# Designing a minibinder against a CHP02436-containing protein

The target is a CHP02436-containing protein from Gemmatirosa kalamazoonensis.

Target sequence, possibly a single domain of the protein: MAEGDSFRDLRVWQEAQMLARDVNRVVRAFPPTHADLADQMRRAARSVHANIAEGNGKSSRRDYVRLLYDSRASLQEVESDVEALRDTDLATAADVAQMHTRARHVGVLLNALIRSLKPPPNS

Starting binder sequence: GLTYRQYIRLLRRIYRIVRKAAKNRPLTDDQIRQIVYSYLRANGYQLAAPEVDIMVEKLQMLLDIAEAAADDGDYDDEDDFFDYLDRR

A model of the two together, with the target as the first chain:
Amino acid sequence: MAEGDSFRDLRVWQEAQMLARDVNRVVRAFPPTHADLADQMRRAARSVHANIAEGNGKSSRRDYVRLLYDSRASLQEVESDVEALRDTDLATAADVAQMHTRARHVGVLLNALIRSLKPPPNS
Amino acid sequence: GLTYRQYIRLLRRIYRIVRKAAKNRPLTDDQIRQIVYSYLRANGYQLAAPEVDIMVEKLQMLLDIAEAAADDGDYDDEDDFFDYLDRR
């Protein structure tokens, strides 16, 4: 069936991809002394959209939801790292705000997708 | 141009207008854009078209966040969110 055949049509995936682009742009400017943090943030942001895409390809709803929870955990890691940047000179306030707002947006979309896949509360 | 804090405060003022306009129905990106242009024009701001497009995207993200918070019964104050952004 065409619906759910392409993760690229999922708004949450599109926003998670844009979050990863924002993170990559920001961490690319980190000095070499913070290369480990840059790598960590890059990997966490990639995991957000990668887990959504992998979950969308699963044959069972349970496996899909499990991968979406993995995506949410990676998103929380990104949020934690972005919070840590507020107290540094590694990123501008505007960059921190952009990543923070988009991460929150991904979070609400992700929670909505998870809700849509779970059994109805009155079943 | 605008400092970061001036931009956040501008965004906050426009968000309040957009949030009120969206109270009973979702707004299209074009409708949000018209509100943004009207506000900028009335208040003497000039932003380039790509900057307005980014602001429209941010406003839509903020509306989605606010809708989700209301649905979950989460009492995250929108002012607390903007205070977070402005604190830096």

All structures and effects on binding described here are computed rather than measured, so they may be mistaken.

## 1. Asp86Glu

Should Asp86Glu be avoided? Yes, binding is predicted to drop. The change keeps the negative charge at this position in the binder's fourth helix and lengthens the side chain by one carbon. Neither the starting design nor the variant can be placed reliably on the target, so contacts cannot explain the drop. The starting design remains the current lead.

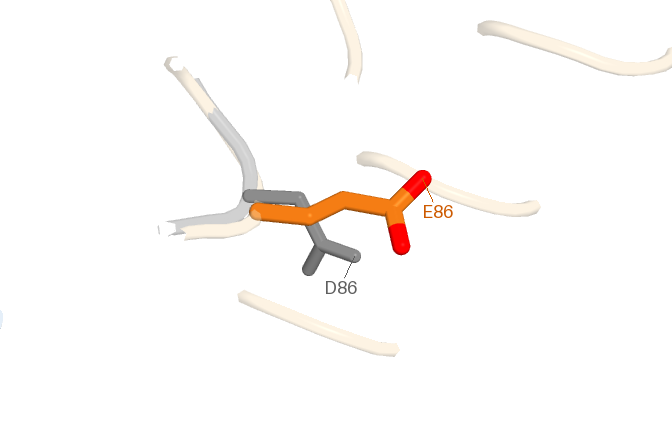
Asp86Glu, with the old binder overlaid on the new pose, the old side chain in gray and the new in orange; target residues, blue in close-ups, are too distant to appear here. Dashes in these pictures mark polar contacts in a single prediction; some don't hold up in repeat predictions, and the text doesn't count them.

## 2. Gln60Trp

Does the Gln60Trp variant lose or gain affinity relative to the current lead? It is predicted to lose affinity. A polar amide in the binder's third helix gives way to a bulky aromatic group. The binding geometry is uncertain with either residue, which leaves the cause unknown, and Gln60 stays.

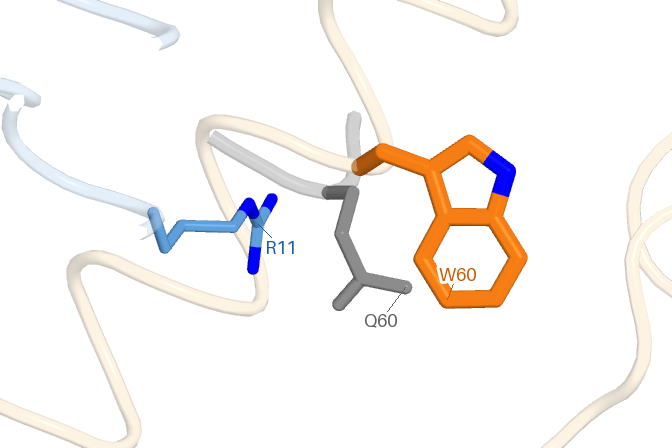
Gln60Trp, shown with target Arg11.

## 3. Met61Arg

Is Met61Arg bad news for binding? Yes, the prediction is unfavorable. The change puts a positive charge where the third helix had a flexible, nonpolar side chain. Losing that nonpolar character may matter, but there is no dependable pose against which to check the idea. Met61 is kept.

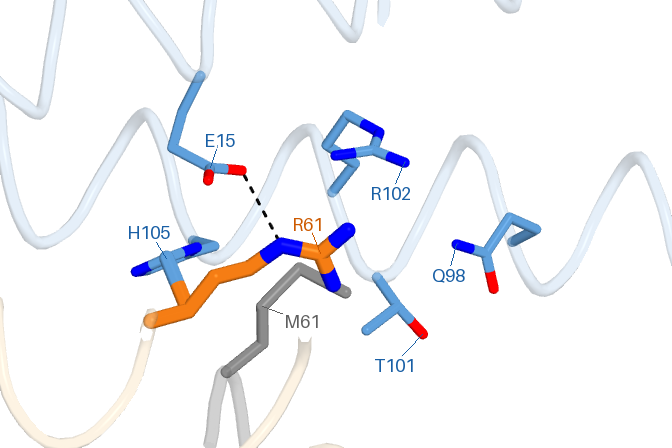
Met61Arg, with target Glu15, Gln98, Thr101, Arg102 and His105.

## 4. Asp64Ala

Can Asp64Ala be regarded as beneficial for engaging the target? No, it is computed to be detrimental. Alanine generally suits a helix, but here it removes a carboxylate from the third helix that could pair with a positive group. Neither version docks convincingly, so that explanation is only a possibility. Asp64 remains.

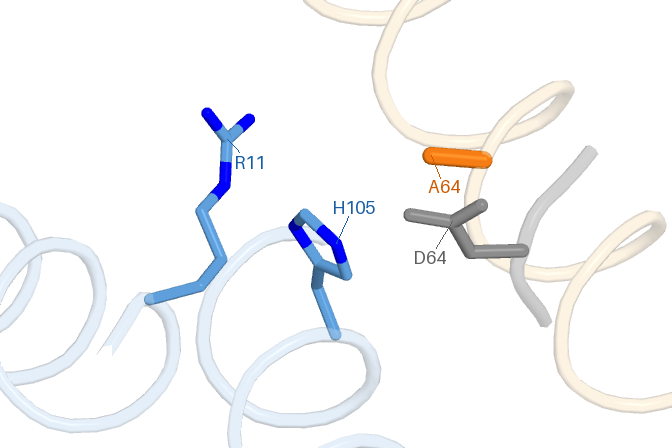
Asp64Ala, alongside target Arg11 and His105.

## 5. Arg87Tyr

Should Arg87Tyr be avoided? Not necessarily, since its predicted effect is about neutral. An aromatic ring replaces a positive charge at the end of the binder's fourth helix, and the binder's placement stays unresolved. The starting design is still the current lead.

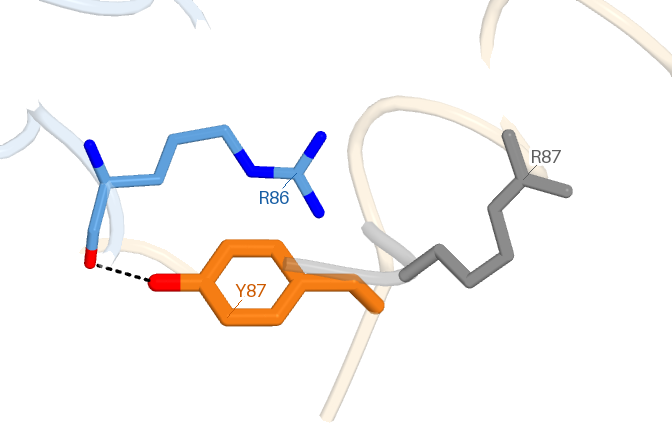
Arg87Tyr and target Arg86, with the old binder overlaid on the new pose.

## 6. Tyr4Met

Is affinity lost or gained with Tyr4Met? It is expected to be lost. Methionine keeps some hydrophobic character in the binder's first helix but lacks tyrosine's flat ring and hydroxyl. Without a trustworthy pose for either design, the loss cannot be traced to a particular contact. Tyr4 is retained.

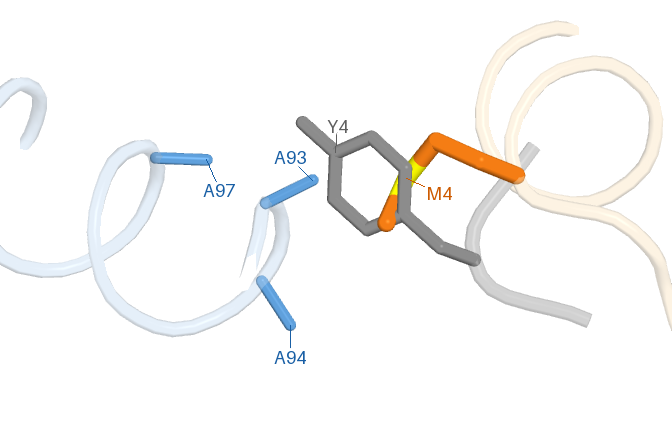
Tyr4Met, with target Ala93, Ala94 and Ala97.

## 7. Tyr84Trp

Does Tyr84Trp spell bad news for binding? No, it is predicted to be good news. The binder now takes up a well-defined pose, in which Trp84 on its fourth helix rests against target Glu83, Arg86, Val96 and His100.

Tryptophan's broader ring system can cover a valine, a histidine and the carbon stretches of charged side chains, which plausibly gives the binder an anchor. This variant becomes the current lead.

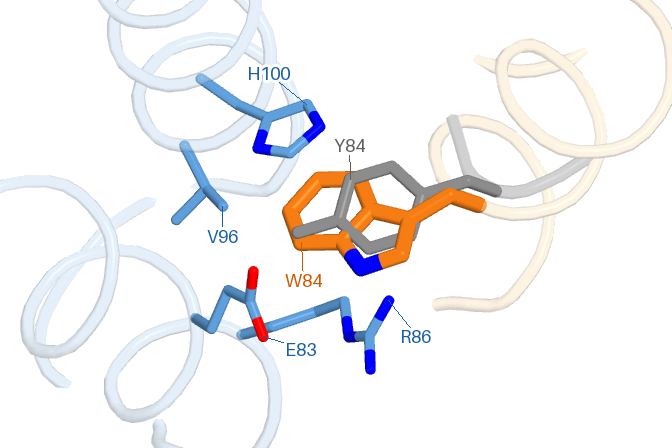
Tyr84Trp, among target Glu83, Arg86, Val96 and His100.

## 8. Arg88Phe

Can Arg88Phe be counted as a benefit to binding? No, it is modelled as inconsequential. Arg88, the binder's last residue, hydrogen-bonds to the backbone of target Arg86, Thr88 and Ala91, and lies against target Arg86 and Ala93. Phenylalanine preserves the packing but cannot form the hydrogen bonds. Those bonds may be worth little at a mobile chain end, where water competes for them. The change is not adopted.

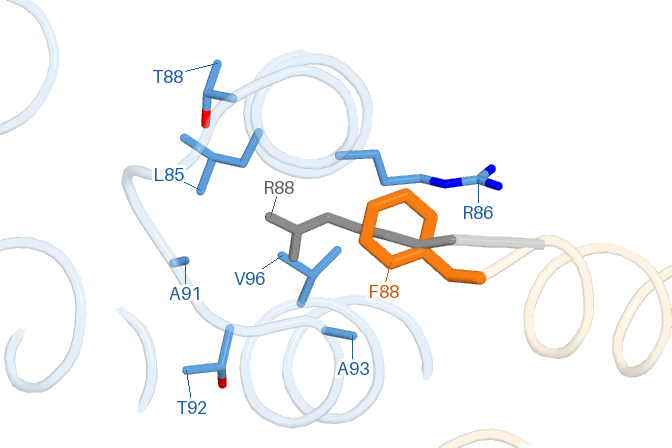
Arg88Phe, with target residues including Arg86, Thr88, Ala91 and Ala93.

## 9. Ile65Val

Is Ile65Val a change to avoid? Yes, predicted binding drops. In the current lead, Ile65 on the third helix sits against target Arg104, His105 and Val108. Valine is just one carbon smaller, yet the variant no longer has a reliable pose. Isoleucine's extra reach probably helps it meet this stretch of target helix, and it is kept.

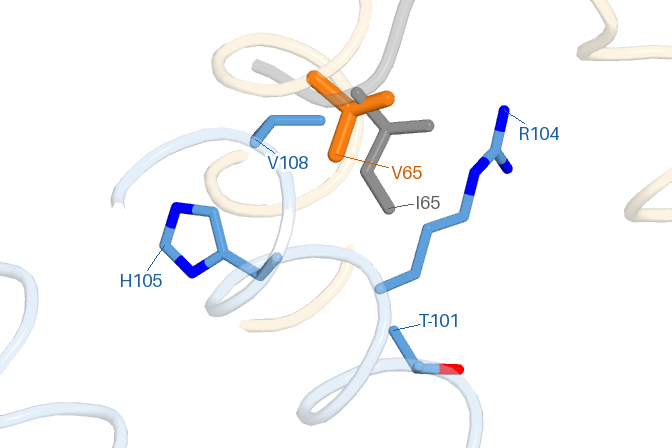
Ile65Val, with target Thr101, Arg104, His105 and Val108.

## 10. Tyr4Val

Does Tyr4Val lose or gain affinity against the current lead? It is predicted to lose a great deal. Binder Tyr4 lies across target Ala93, Ala94 and Ala97, whereas with valine the binder's placement becomes uncertain. Small alanine side chains leave a shallow nonpolar surface that a broad ring can cover. Since methionine also fared worse here, ring shape seems to matter beyond hydrophobicity alone. Tyr4 stays.

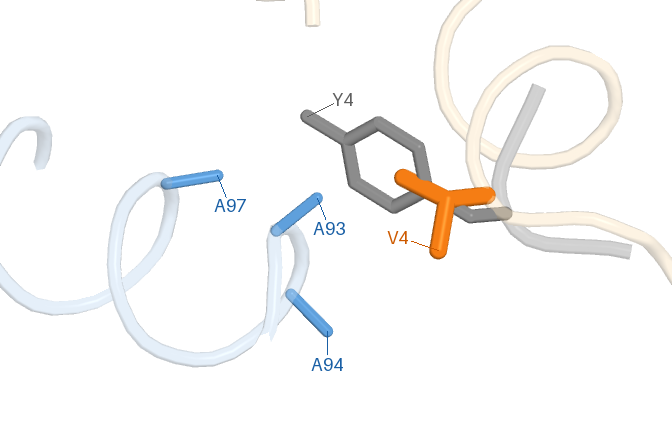
Tyr4Val, beside target Ala93, Ala94 and Ala97.

## 11. Met61Ser

Would Met61Ser be bad news for the binder? Yes, computed binding falls sharply. Binder Met61 nestles against target Thr101, Arg102 and His105, and substituting the small, polar serine leaves the complex without a clear arrangement. Arginine, which is long but charged, was also unfavorable. Together the variants suggest that this position needs both reach and nonpolar character, so Met61 is retained.

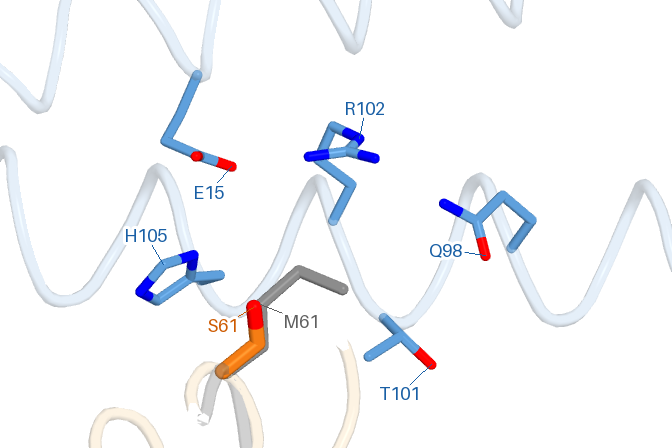
Met61Ser overlaid on the earlier design's pose, with target Glu15, Gln98, Thr101, Arg102 and His105.

## 12. Lys58Gln

Can Lys58Gln be considered beneficial for engaging the target? Yes, and the predicted benefit is large. Lys58, in the binder's third helix, hydrogen-bonds to target Gln98. Glutamine instead fits against target Ala97 and Gln98 and hydrogen-bonds to the Ala97 backbone and to Thr101. Its shorter, neutral amide can both donate and accept hydrogen bonds, which may suit this uncharged patch better than lysine does.

The pose also shifts. Binder Tyr4 leaves target Ala94 and picks up Arg86 and Val96, while binder Tyr7 meets target Ala93. Target His105 loses its packing with binder Met61 and its hydrogen bond with binder Asp64. The gain may therefore reflect the whole rearrangement. This variant, carrying Trp84 and Gln58, becomes the current lead.

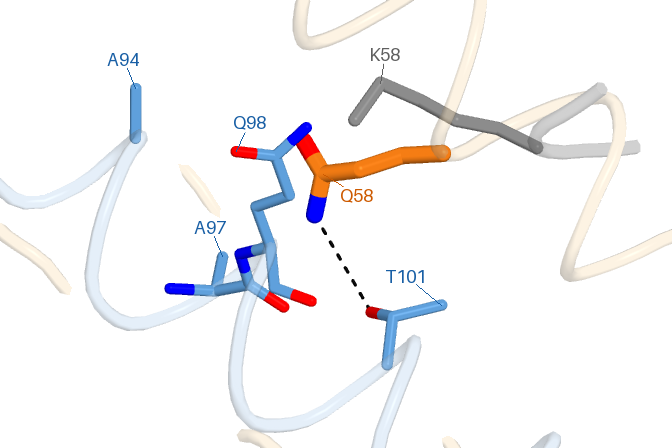
Lys58Gln, with target Ala94, Ala97, Gln98 and Thr101.

## 13. Ala69Trp

Should a designer steer clear of Ala69Trp? Not necessarily, as predicted binding is about the same. Ala69 on the third helix has no consistent contact with the target, while tryptophan reaches target Arg104 and Val108. Meanwhile, binder Gln58 loses its hydrogen bond to target Thr101. The effects may offset each other, or the new packing may simply add little. The current lead keeps Ala69.

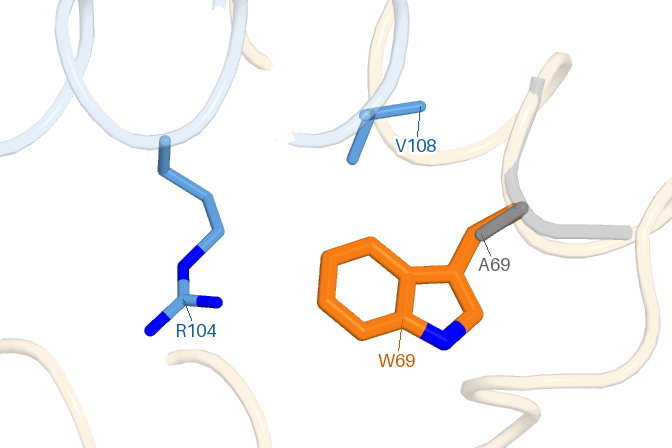
Ala69Trp, shown with target Arg104 and Val108.

## 14. Tyr4Val with Gln58 present

With Gln58 in place, does Tyr4Val lose or gain affinity? It again loses predicted affinity, though less severely. Binder Tyr4 now contacts target Arg86, Val96 and Ala97, whereas valine touches Arg86 and Ala93.

Elsewhere, binder Gln58 trades its hydrogen bonds to the target's Ala97 backbone and Thr101 for bonds to the Ala94 backbone and Gln98. Binder Phe81 gains contact with target His100, and binder Trp84 parts from target Arg104. The tyrosine ring appears to help seat the wider interface, and it is kept.

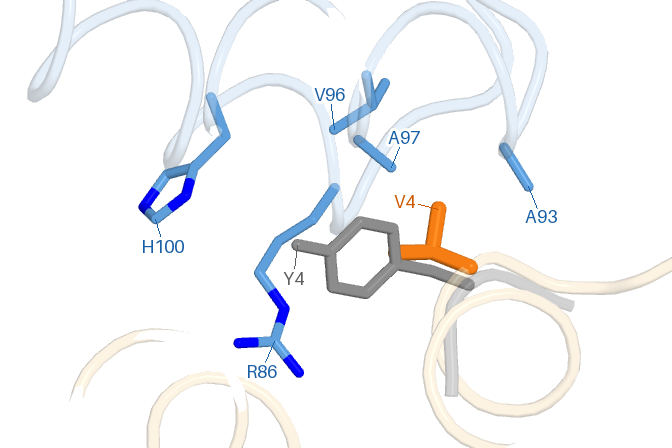
Tyr4Val, with target Arg86, Ala93, Val96, Ala97 and His100.

## 15. Leu62Ile

Is Leu62Ile bad news for binding? No, the modelled effect is good news. Leu62 in the third helix presses against target Thr101, which isoleucine only grazes. Binder Tyr4 gains packing with target His100, while binder Gln58 loses its hydrogen bond to target Thr101.

These contacts do not clearly explain the improvement, though isoleucine's branching near the backbone may alter how the helices settle. Ile62 joins Trp84 and Gln58 in the current lead.

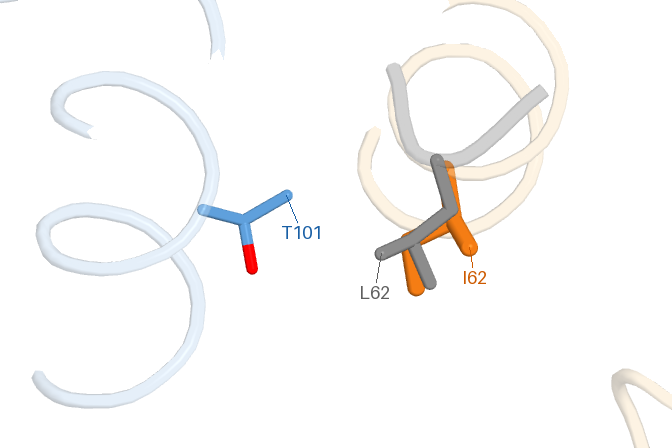
Leu62Ile, next to target Thr101.

## 16. Glu57Asp

Can Glu57Asp be regarded as helpful to binding? No, it is predicted to make little difference. Glu57 on the third helix hydrogen-bonds to target Gln98 and forms a salt bridge with target Arg102. The shorter aspartate preserves these interactions, although it sits near the similarly charged target Asp22. Either length of acidic side chain seems able to serve, and Glu57 stays.

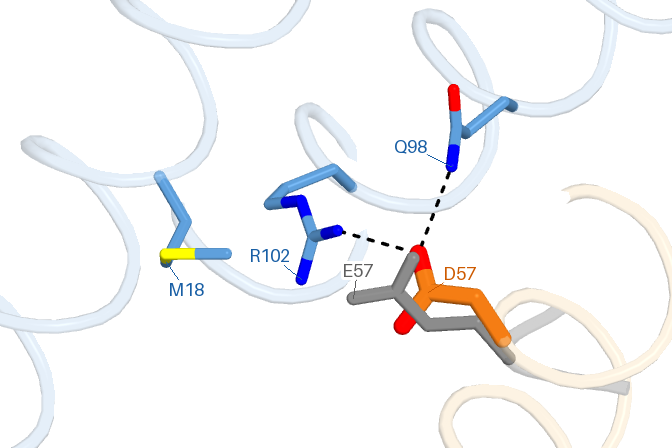
Glu57Asp, with target Met18, Gln98 and Arg102.

## 17. Arg88His

Is Arg88His best avoided? Not necessarily, because the computed effect is roughly neutral. In the current lead, binder Arg88 lies against target Glu83 and forms a salt bridge with it. Histidine keeps the packing, gives up the salt bridge and hydrogen-bonds through its backbone to target His100. Binder Arg5 also comes near the like charge of target Arg86. As with phenylalanine, the chain end appears tolerant, and the current lead is unchanged.

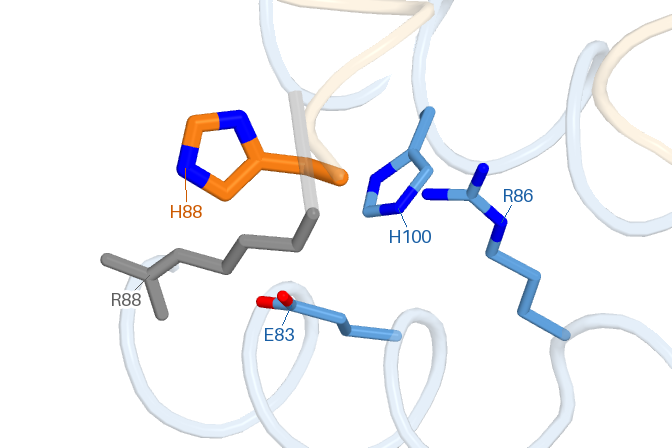
Arg88His with target Glu83, Arg86 and His100, the old binder overlaid on the new pose.

## 18. Leu2Phe

Does the Leu2Phe variant lose or gain affinity? Neither is predicted. Leu2, in the loop at the start of the binder, only brushes target Ala93, and phenylalanine does the same. A larger hydrophobic group probably offers little when so little of it meets the target. Leu2 remains.

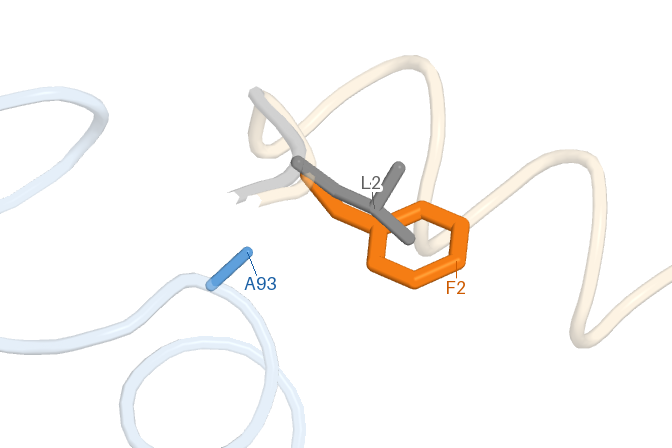
Leu2Phe, shown with target Ala93.

## 19. Ala68Met

Can Ala68Met be seen as beneficial for engaging the target? Yes, it is expected to strengthen binding. Ala68 on the third helix scarcely reaches target Val108, while methionine settles against Val108 and Leu109. The hydrogen bond from binder Gln58 to target Thr101 also returns. A long, flexible, nonpolar side chain likely adapts to this hydrophobic patch and shields it from water. The change is carried forward.

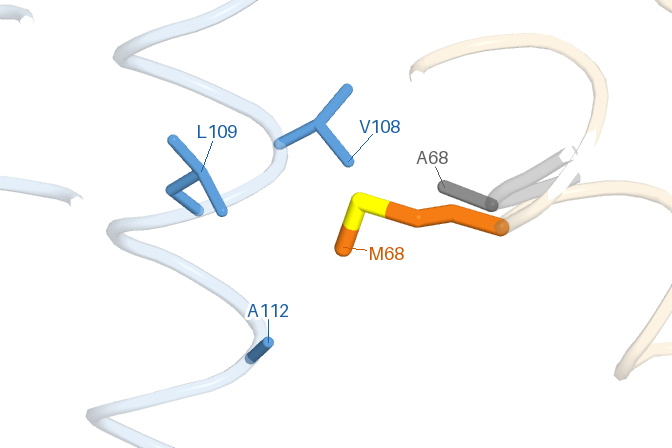
Ala68Met, with target Val108, Leu109 and Ala112.

## The resulting design

The best design overall combines Lys58Gln, Leu62Ile, Ala68Met and Tyr84Trp. It is predicted to bind far better than the starting design, and its interface is modelled with confidence.

Final binder sequence: GLTYRQYIRLLRRIYRIVRKAAKNRPLTDDQIRQIVYSYLRANGYQLAAPEVDIMVEQLQMILDIAEMAADDGDYDDEDDFFDWLDRR

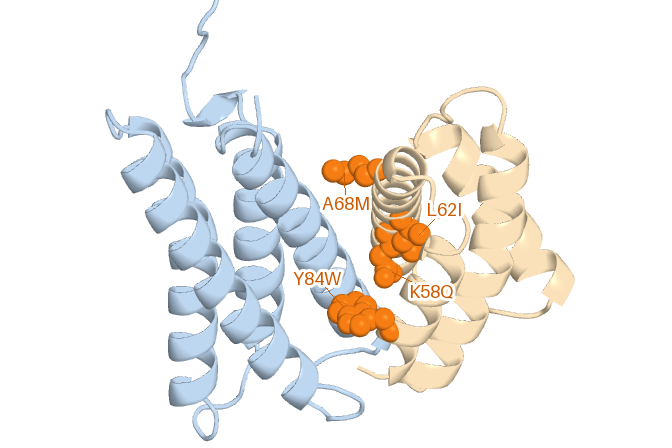
The whole final complex, with the target in pale blue, the binder in pale orange and the side chains that differ from the start as orange spheres.

## What this target wants from a binder

The predictions favor a binder that covers the target helix from Ala93 to Leu109, with large aromatic side chains at binder positions 4 and 84. In the final design, Tyr4 lies against target Arg86, Val96 and Ala97, and Trp84 against target His100 and Arg104. Binder Tyr7, Ile54, Phe81 and Leu85 add packing, although no variant tests them.

Along the binder's third helix, the predictions favor nonpolar side chains with enough reach: Met61 for target Thr101 and Arg102, Ile65 for target His105, and Met68 for target Val108 and Leu109. Isoleucine is preferred to leucine at position 62, for unclear reasons. The favored polar groups are a neutral amide at position 58, bonding to the target's Ala97 backbone and Thr101, and acids at positions 57 and 64, which pair with target Arg102 and Arg11 respectively.

The predictions argue against replacing the ring at binder position 4 with methionine or valine, putting a charged or small polar residue at 61, or shortening Ile65. Gln60Trp, Asp64Ala and Asp86Glu are also disfavored, though they were tried only while the pose was uncertain. Extra bulk at binder positions 2 and 69 and the changes tried at 87 and 88 bring no clear predicted gain.